A methionine on one helix of the target, a MarR family winged helix-turn-helix transcriptional regulator from Rhodobacterales, lies against a cluster of hydrophobic side chains from a 65-residue minibinder.

Target sequence: MTSNPEVPKFDQDRVQRGRDIYDLCSAISKESMKRRQAQLGLIGLSAGTASFIRAVGDREDLTLSDVARALRVETATLSSLAVRMERDGLLIRQPSPKDKRAMLLCLTPRARELGQQAELIANVELADVTYGLSEPEQIQLVKSLKHVLQNLDDISM

Starting binder: MSEEMLEKITRASNKVFFEWSESDGEDGDLTIDRLDSRLRDALPEYGSDDELINLAFFIIFAIQF

Co-folded model of the target and the binder:
């Protein structure tokens, strides 16, 4: 492609590689979400419930508001999920001994088991995404992406 | 992008994710296409901006790990 010599000089191959990196990152995230949805569905778990379970973890001192803050949503967004999880035997809510107006969350043993299965699904995917890449290639890929991230942080200054 | 704009997109994206995840497949599918559509509807100022919708997907991806 010919261009006016007074137009900014960009290495067109370098520009295309930058675009390719962004497009691939987007595609990877969407493919991962698709695979996670399918894998969690096999154990009867929604992605939202899995995220909720992980946010609570082993904590027994959290309110629904605390979980909503950790997940960066409004408490009202999680209300129906919490009700469904209680109905399904995944969540127990009890008044706080220190403040009876505060309802503390506790994951049931069933929810903890499902959470462990969800973490295994995630870890298997993370181990599998680099199949066919050598260990040095995997390490270099991580380094290169960190460099790209650093460049973006510097530009925003 | 300002911190205020990023926070707005983050909260809207996460809200959509949990609502999509809880939809029980009423429209038949918990699909990426449906999530995309919901994100665009919830971010009407940016719904035709593919790059901002891709950002919303990254935010949702991160919450799951």
């Amino acid at each position: 492609m010919t261009s006016n010599p007074e137009v900014p000089k960009f290495d067109q191959d370098r520009v295309q590689r930058g675009r390719d990196i962004y497009d691939l990152c987007s595609a990877i995230s969407k493919e991962s979400m698709k695979r996670r949805q399918a894998q969690l569905g096999l154990i009867g778990l929604s992605a939202g419930t899995a995220s909720f379970i992980r946010a609570v973890g082993d904590r027994e001192d959290l309110t629904l508001s605390d979980v909503a803050r950790a997940l960066r949503v409004e408490t009202a967004t999680l209300s129906s999920l919490a009700v469904r999880m209680e109905r399904d035997g995944l969540l127990i809510r009890q008044p706080s001994p220190k403040d009876k107006r505060a309802m503390l969350l506790c994951l049931t043993p069933r929810a903890r088991e499902l959470g462990q299965q969800a973490e295994l699904i995630a870890n298997v995917e993370l181990a599998d995404v680099t199949y066919g890449l050598s260990e040095p290639e995997q390490i270099q890929l991580v380094k290169s992406l960190k460099h790209v991230l650093q460049n973006l942080d510097d530009i925003s200054m | 992008m300002s911190e205020e704009m990023l926070e707005k997109i983050t909260r809207a994206s996460n809200k959509v994710f949990f609502e999509w995840s809880e939809s029980d497949g009423e429209d038949g599918d918990l699909t990426i296409d449906r999530l995309d559509s919901r994100l665009r509807d919830a971010l009407p100022e940016y719904g035709s901006d593919d790059e901002l919708i891709n950002l919303a997907f990254f935010i949702i991806f991160a919450i799951q790990f």

That methionine is Met33, met by the binder's second and third helices. The binder's first helix runs from target Arg72, past Gly48 and a patch of leucines, to Arg84. All structures and binding effects described here are computed predictions, not measurements. Each design applies its swaps to the running best, which at first is the starting binder.

## Design 1

Does K15N+E22S+I32D strengthen the binder's hold on the target?

Prediction: No, binding gets weaker. In the binder's first helix, Asn15 gains hydrogen bonds to target Glu74 and Thr77, but Ser22 loses the glutamate's salt bridge to target Arg84 and its packing against Leu81. In the second helix, Asp32 trades hydrophobic contact with target Met33 and Lys34 for a salt bridge to Lys34. The new polar contacts apparently fail to repay these losses.

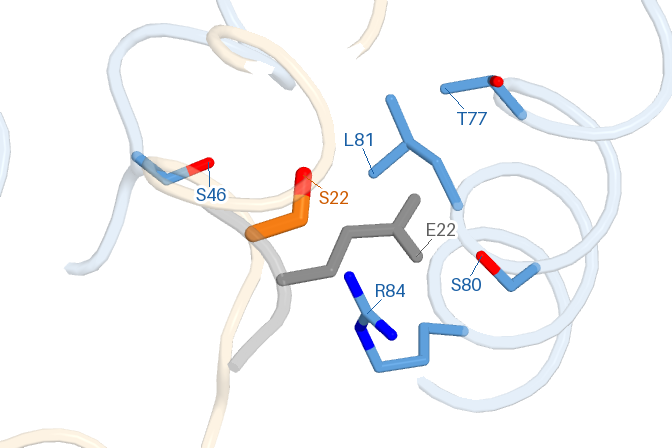
E22S near target Ser80, Leu81 and Arg84, with the old side chain gray, the new one orange and target residues blue. Throughout, dashed lines are the polar contacts of just the one model drawn; the text follows the consensus of the predictions, so the two can differ.

## Design 2

Could T10Q+N54S boost the binder's affinity?

Prediction: No, binding likely stays level. Gln10, in the first helix, adds a hydrogen bond to target Arg72, while binder Glu7 loses its salt bridge there. In the third helix, the shorter Ser54 gives up hydrogen bonds to target Ser26 and Lys30. Gains and losses may cancel, and neither swap is kept.

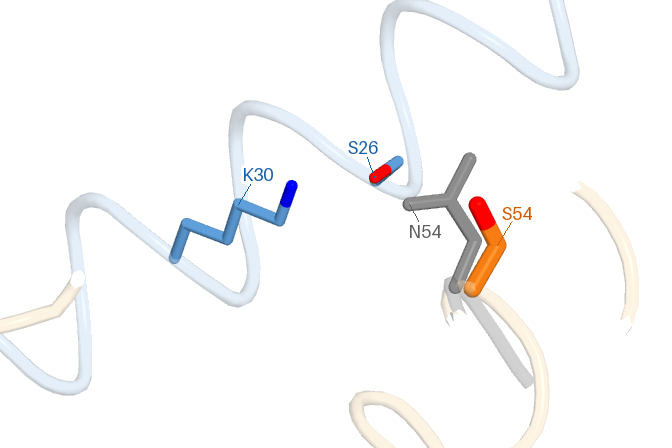
N54S beside target Ser26 and Lys30.

## Design 3

In which direction does D24L+L30M shift affinity?

Prediction: Neither; affinity is likely unchanged. Both swaps lie in a binder loop, where Asp24 only grazes target Arg84 and the Leu30 backbone hydrogen-bonds to target Gln37. Neither replacement makes a lasting contact, which suggests that the old ones contribute little. The running best stands.

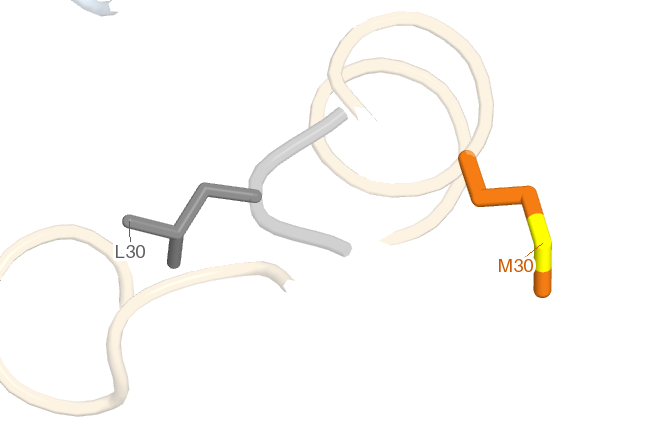
L30M, with the old binder overlaid on the new pose and no target residue near enough to draw.

## Design 4

Does N14K+Q64V+F65R tighten the binder's grip?

Prediction: No, binding weakens. In the running best, Asn14 hydrogen-bonds to the target backbone at Leu71 and Arg72. At the binder's tail, Gln64 and Phe65 bond to target Arg54 through backbone atoms, and Phe65 rests against target Arg36, Ala122 and Leu126. The new design cannot be placed reliably, so its contacts are unknown. Adding positive charges near target arginines is one possible cause.

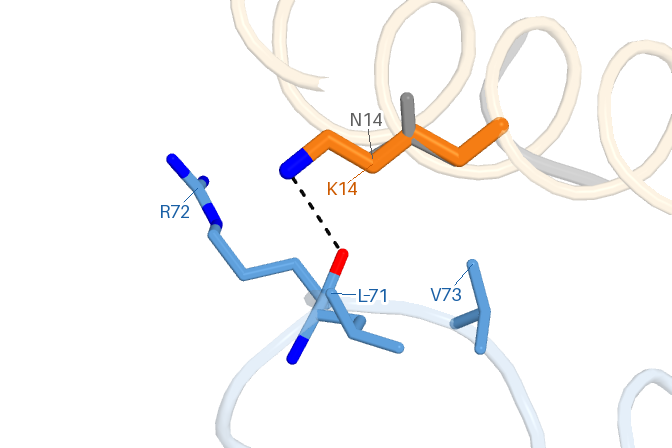
N14K with target Leu71, Arg72 and Val73.

## Design 5

Could F17S+F18W improve binding?

Prediction: No, it likely reduces binding sharply. Before the swaps, these first-helix rings cover a largely nonpolar surface: Phe17 lies on target Ala47 and Gly48, and Phe18 nestles among target residues including Leu71, Leu78 and Leu81. No dependable arrangement of the complex emerges afterward. Serine may cover too little or tryptophan may be too bulky, but the effects cannot be separated.

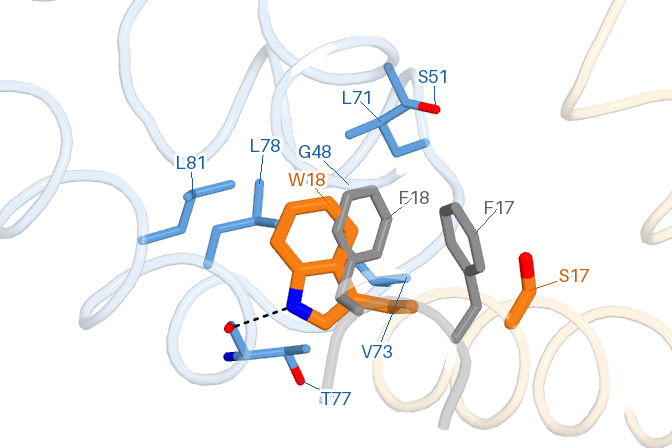
F17S+F18W with target Gly48, Ser51, Leu71, Leu78 and Leu81.

## Design 6

Which way does R11L+F61H+Q64H move affinity?

Prediction: Upward; affinity likely rises by a large margin. In the first helix, Leu11 settles against target Val73, replacing an arginine that only brushes the surface. In the third helix, His61 keeps the phenylalanine's contact with target Ser29 and Met33 and adds hydrogen bonds to Ser29 and Ser32. Where Gln64 offers a backbone bond to target Arg54, His64 hydrogen-bonds to target Ser51 and leans on Leu71.

Histidine combines a flat ring with polar nitrogens, which plausibly suits serines set among hydrophobic residues. No swap can take the credit alone, and all three enter the running best.

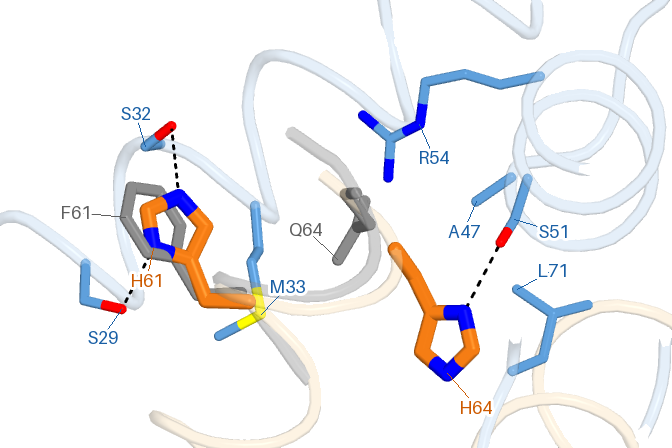
F61H+Q64H among target Ser29, Ser32, Met33, Ser51, Arg54 and Leu71.

## Design 7

Does T10I+N14M+F58L make the binder hold on more firmly?

Prediction: No, binding gets much weaker. Ile10 touches target Arg72 just as threonine does. Met14 stays against target Arg72 and Val73 but lacks the amide that bonds to the backbone of Leu71 and Arg72. In the third helix, Leu58 hardly reaches target Ser29, whereas Phe58 covers Cys25, Ser26 and Ser29. Losing the amide, the ring or both probably explains the drop.

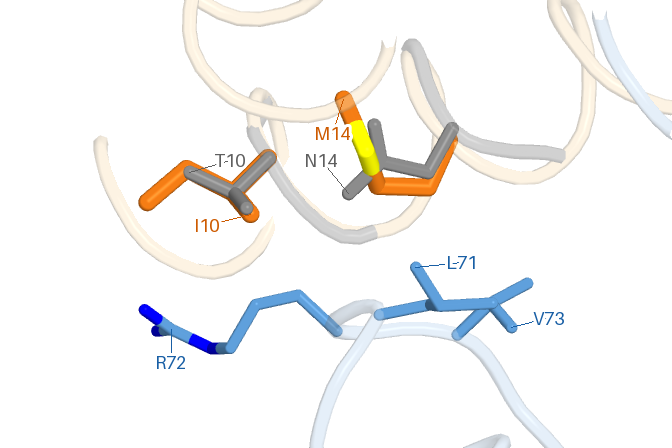
T10I+N14M beside target Leu71, Arg72 and Val73.

## Design 8

Could E22Q+H64L raise affinity for the target?

Prediction: No, it likely reduces binding. Neutral Gln22 touches target Leu81 but loses the salt bridge to Arg84 and a hydrogen bond to Ser46. Leu64 cannot hydrogen-bond through its side chain, and it leaves target Ser51 and Leu71 for Met33 and Arg36. Binder His61 also loses its bond to target Ser29. Packing seems a poor substitute for these polar pairings.

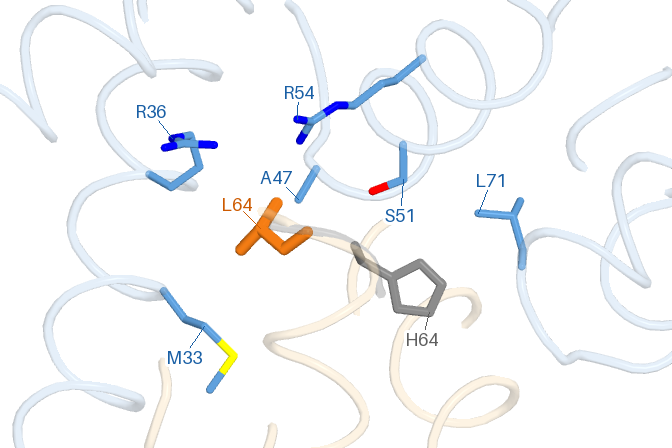
H64L with target Met33, Arg36, Ser51 and Leu71.

## Design 9

In which direction does M5E+G47S shift affinity?

Prediction: Upward; affinity likely rises. Neither binder position 5, in the first helix, nor 47, in a loop, has a lasting target contact before or after. Elsewhere, binder Ser21 gains a hydrogen bond to target Ser46, and binder Glu22 loses packing against target Arg84. These contacts do not clearly explain the gain. Both swaps join the running best.

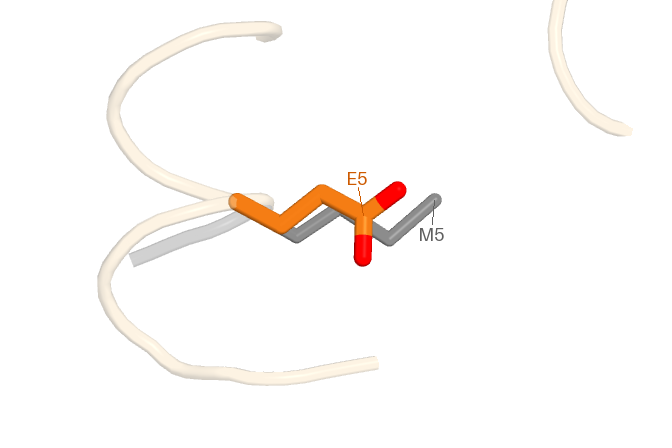
M5E, with no target residue close enough to draw.

## Design 10

Does G25D+D41K+E51D strengthen binding?

Prediction: No, binding stays roughly where it was. Binder positions 25, in a loop, and 41, in the second helix, remain off the interface. Position 51, in the third helix, only skims target Arg19 with either acid. The swaps probably have little to act on, and none is kept.

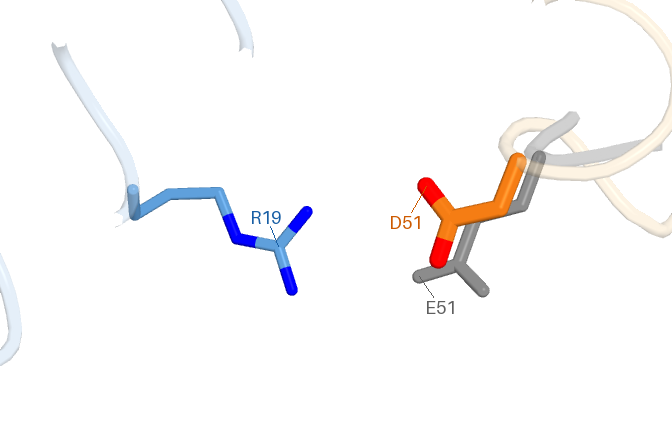
E51D near target Arg19.

## Design 11

Could G25D+S48N boost affinity?

Prediction: No, binding likely stays level. Neither loop position engages the target before or after. Binder Ser21 exchanges its hydrogen bond to target Ser46 for one to Ala47, and binder Glu22 picks up target Ser46 and Thr49. The reshuffle brings no evident benefit, so the running best stands.

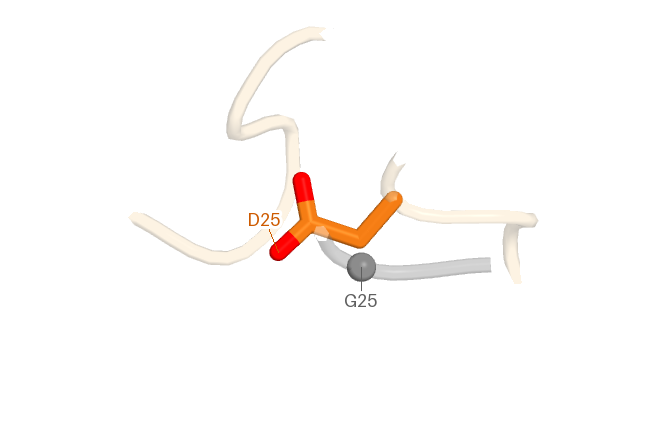
G25D, with no target residue within drawing range.

## Design 12

Which way does R34G+E51D move affinity?

Prediction: Neither way; affinity is likely unchanged. Position 34, in the binder's second helix, makes no persistent target contact as arginine or glycine, and Asp51 again only skims target Arg19. Binder Ser21 loses its bond to target Ser46 at no apparent cost. This design is not carried forward.

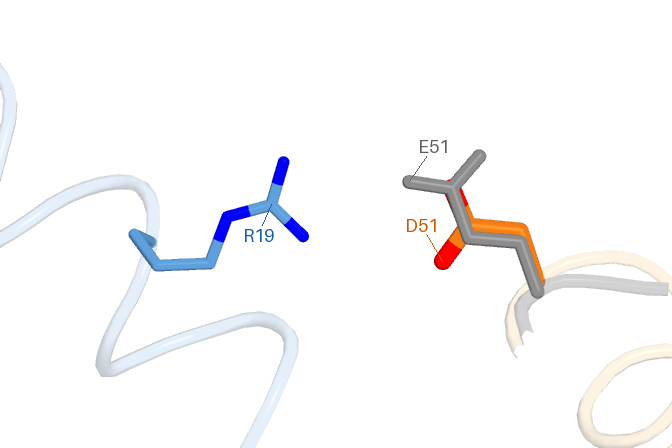
E51D alongside target Arg19.

## Design 13

Does R34G+L52I strengthen the binder's hold?

Prediction: Yes, it strengthens binding. Neither Gly34 nor Ile52, in the third helix, has a steady target contact, and nor do the residues they replace. Binder Ser21 and Glu22 rearrange as in design 11, which brings no gain there, and binder Ile32 loses touch with target Met33. The contacts leave the result unexplained. Since R34G with E51D has no clear effect, L52I or this particular pairing may matter. Both swaps pass into the running best.

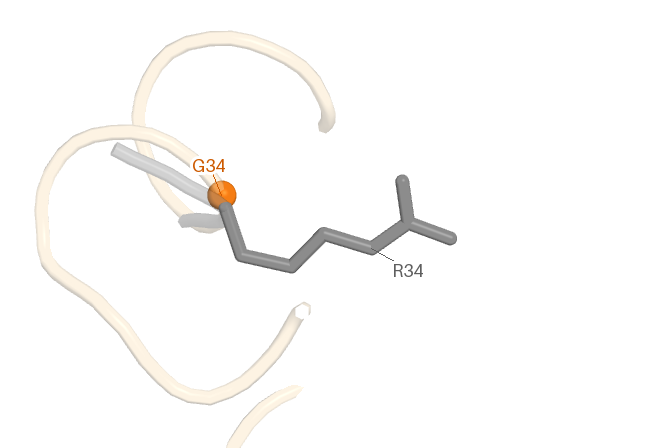
R34G, with no target residue near enough to show.

## Design 14

Could N14F+I63Y improve the binder's affinity?

Prediction: No, it likely reduces binding. Phe14 lies against target Arg72 but forfeits the asparagine's hydrogen bonds to the target backbone. Tyr63, in the third helix, hydrogen-bonds to target Arg72 in place of isoleucine's packing on Leu71 and Arg72 and its backbone bond to Arg54. Together with designs 4 and 7, this suggests that position 14 suits a small amide, though it never changes alone.

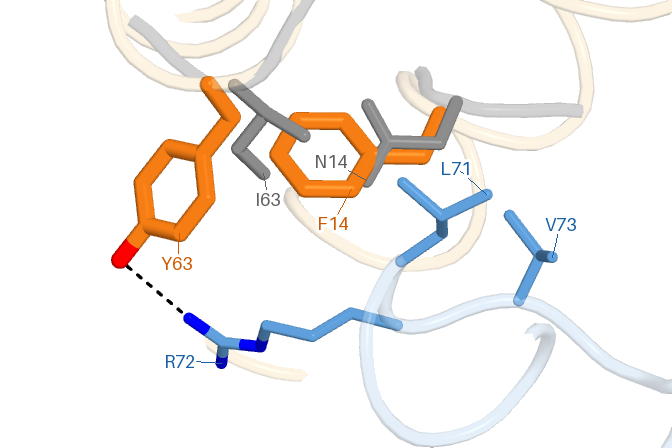
N14F+I63Y around target Leu71, Arg72 and Val73.

## Design 15

In which direction does E7Q+F18Y+E22N shift affinity?

Prediction: Downward; affinity likely drops. Tyr18 keeps the phenylalanine's packing and adds hydrogen bonds to target Gly48 and Ser51. However, Gln7 loses the salt bridge to target Arg72, and Asn22 scarcely reaches target Ser46, Leu81 or Arg84. Removing the first helix's charge pairings is a plausible cause, although burying a hydroxyl could also carry a cost.

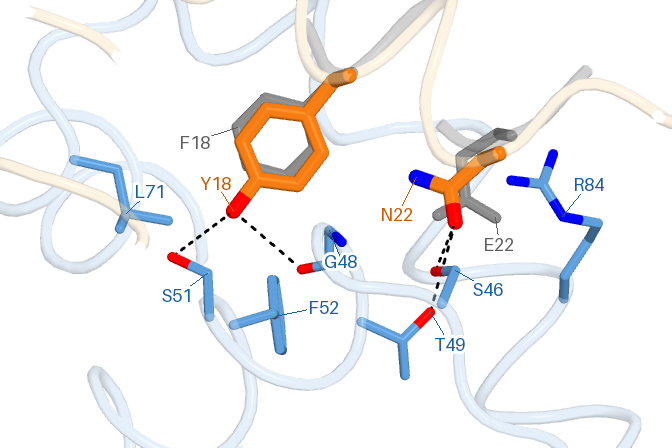
F18Y+E22N with target Ser46, Gly48, Ser51, Leu71 and Arg84.

## Design 16

Does S21E+F57W tighten binding?

Prediction: No, binding gets far weaker. Glu21 keeps the serine's bonds to the target backbone at Ala47 and Gly48 and adds others to Gln37 and Ser46. Trp57, in the third helix, meets target Lys30 and Met33 as phenylalanine does. Binder Glu22, though, loses target Ser46, Thr49 and Leu81 while gaining Ser80. Crowding or adjacent negative charges may be responsible, but the contacts do not account for so large a drop.

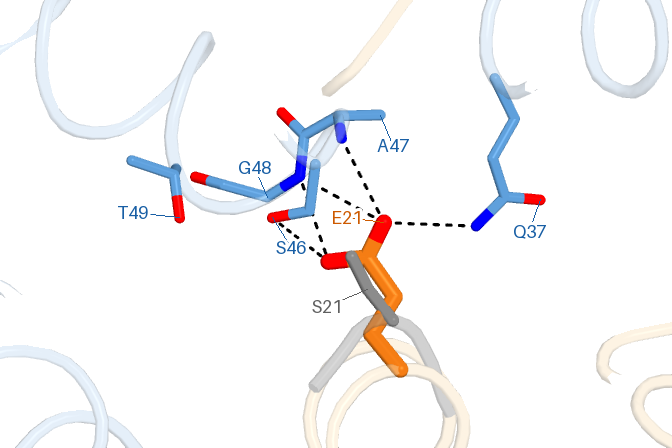
S21E beside target Gln37, Ser46, Ala47, Gly48 and Thr49.

## What does this target want from a binder?

The overall best is design 13, which carries M5E+R11L+R34G+G47S+L52I+F61H+Q64H. Its interface is modelled with confidence, and it is predicted to bind far better than the starting binder.

Final binder: MSEEELEKITLASNKVFFEWSESDGEDGDLTIDGLDSRLRDALPEYSSDDEIINLAFFIIHAIHF

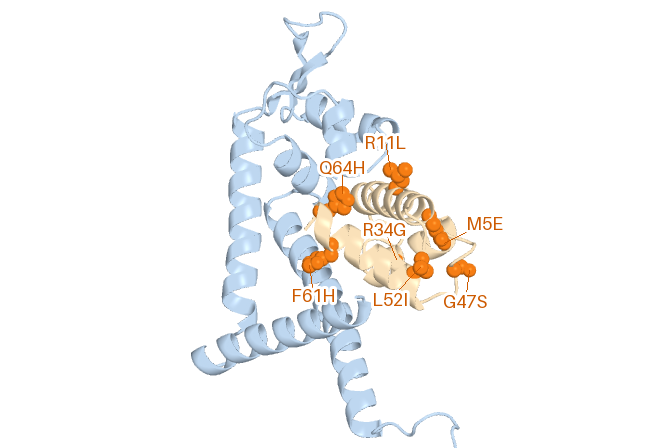
The whole final complex, with the target pale blue, the binder pale orange and side chains that differ from the start as orange spheres.

Along the binder's first helix, the predictions favor a hydrophobic center flanked by acids. Leu11 meets target Val73, Phe17 and Phe18 cover the target's Gly48 region and leucine patch, and Glu7 and Glu22 pair with target Arg72 and Arg84. Between them, the small polar Asn14 and Ser21 bond to the target backbone.

On the third helix, they favor rings: Phe57 against target Lys30 and Met33, Phe58 over target Cys25, Ser26 and Ser29, and histidines at 61 and 64 that both pack and hydrogen-bond to target serines. Binder Phe65, just past the helix, also rests on target Met33.

The predictions disfavor designs that neutralize Glu22, enlarge positions 14 or 21, or remove the rings at 17, 58 or 64. Swaps away from the interface often change little, though some help for reasons the contacts do not reveal. Because every design combines swaps, each preference for a single position remains an inference.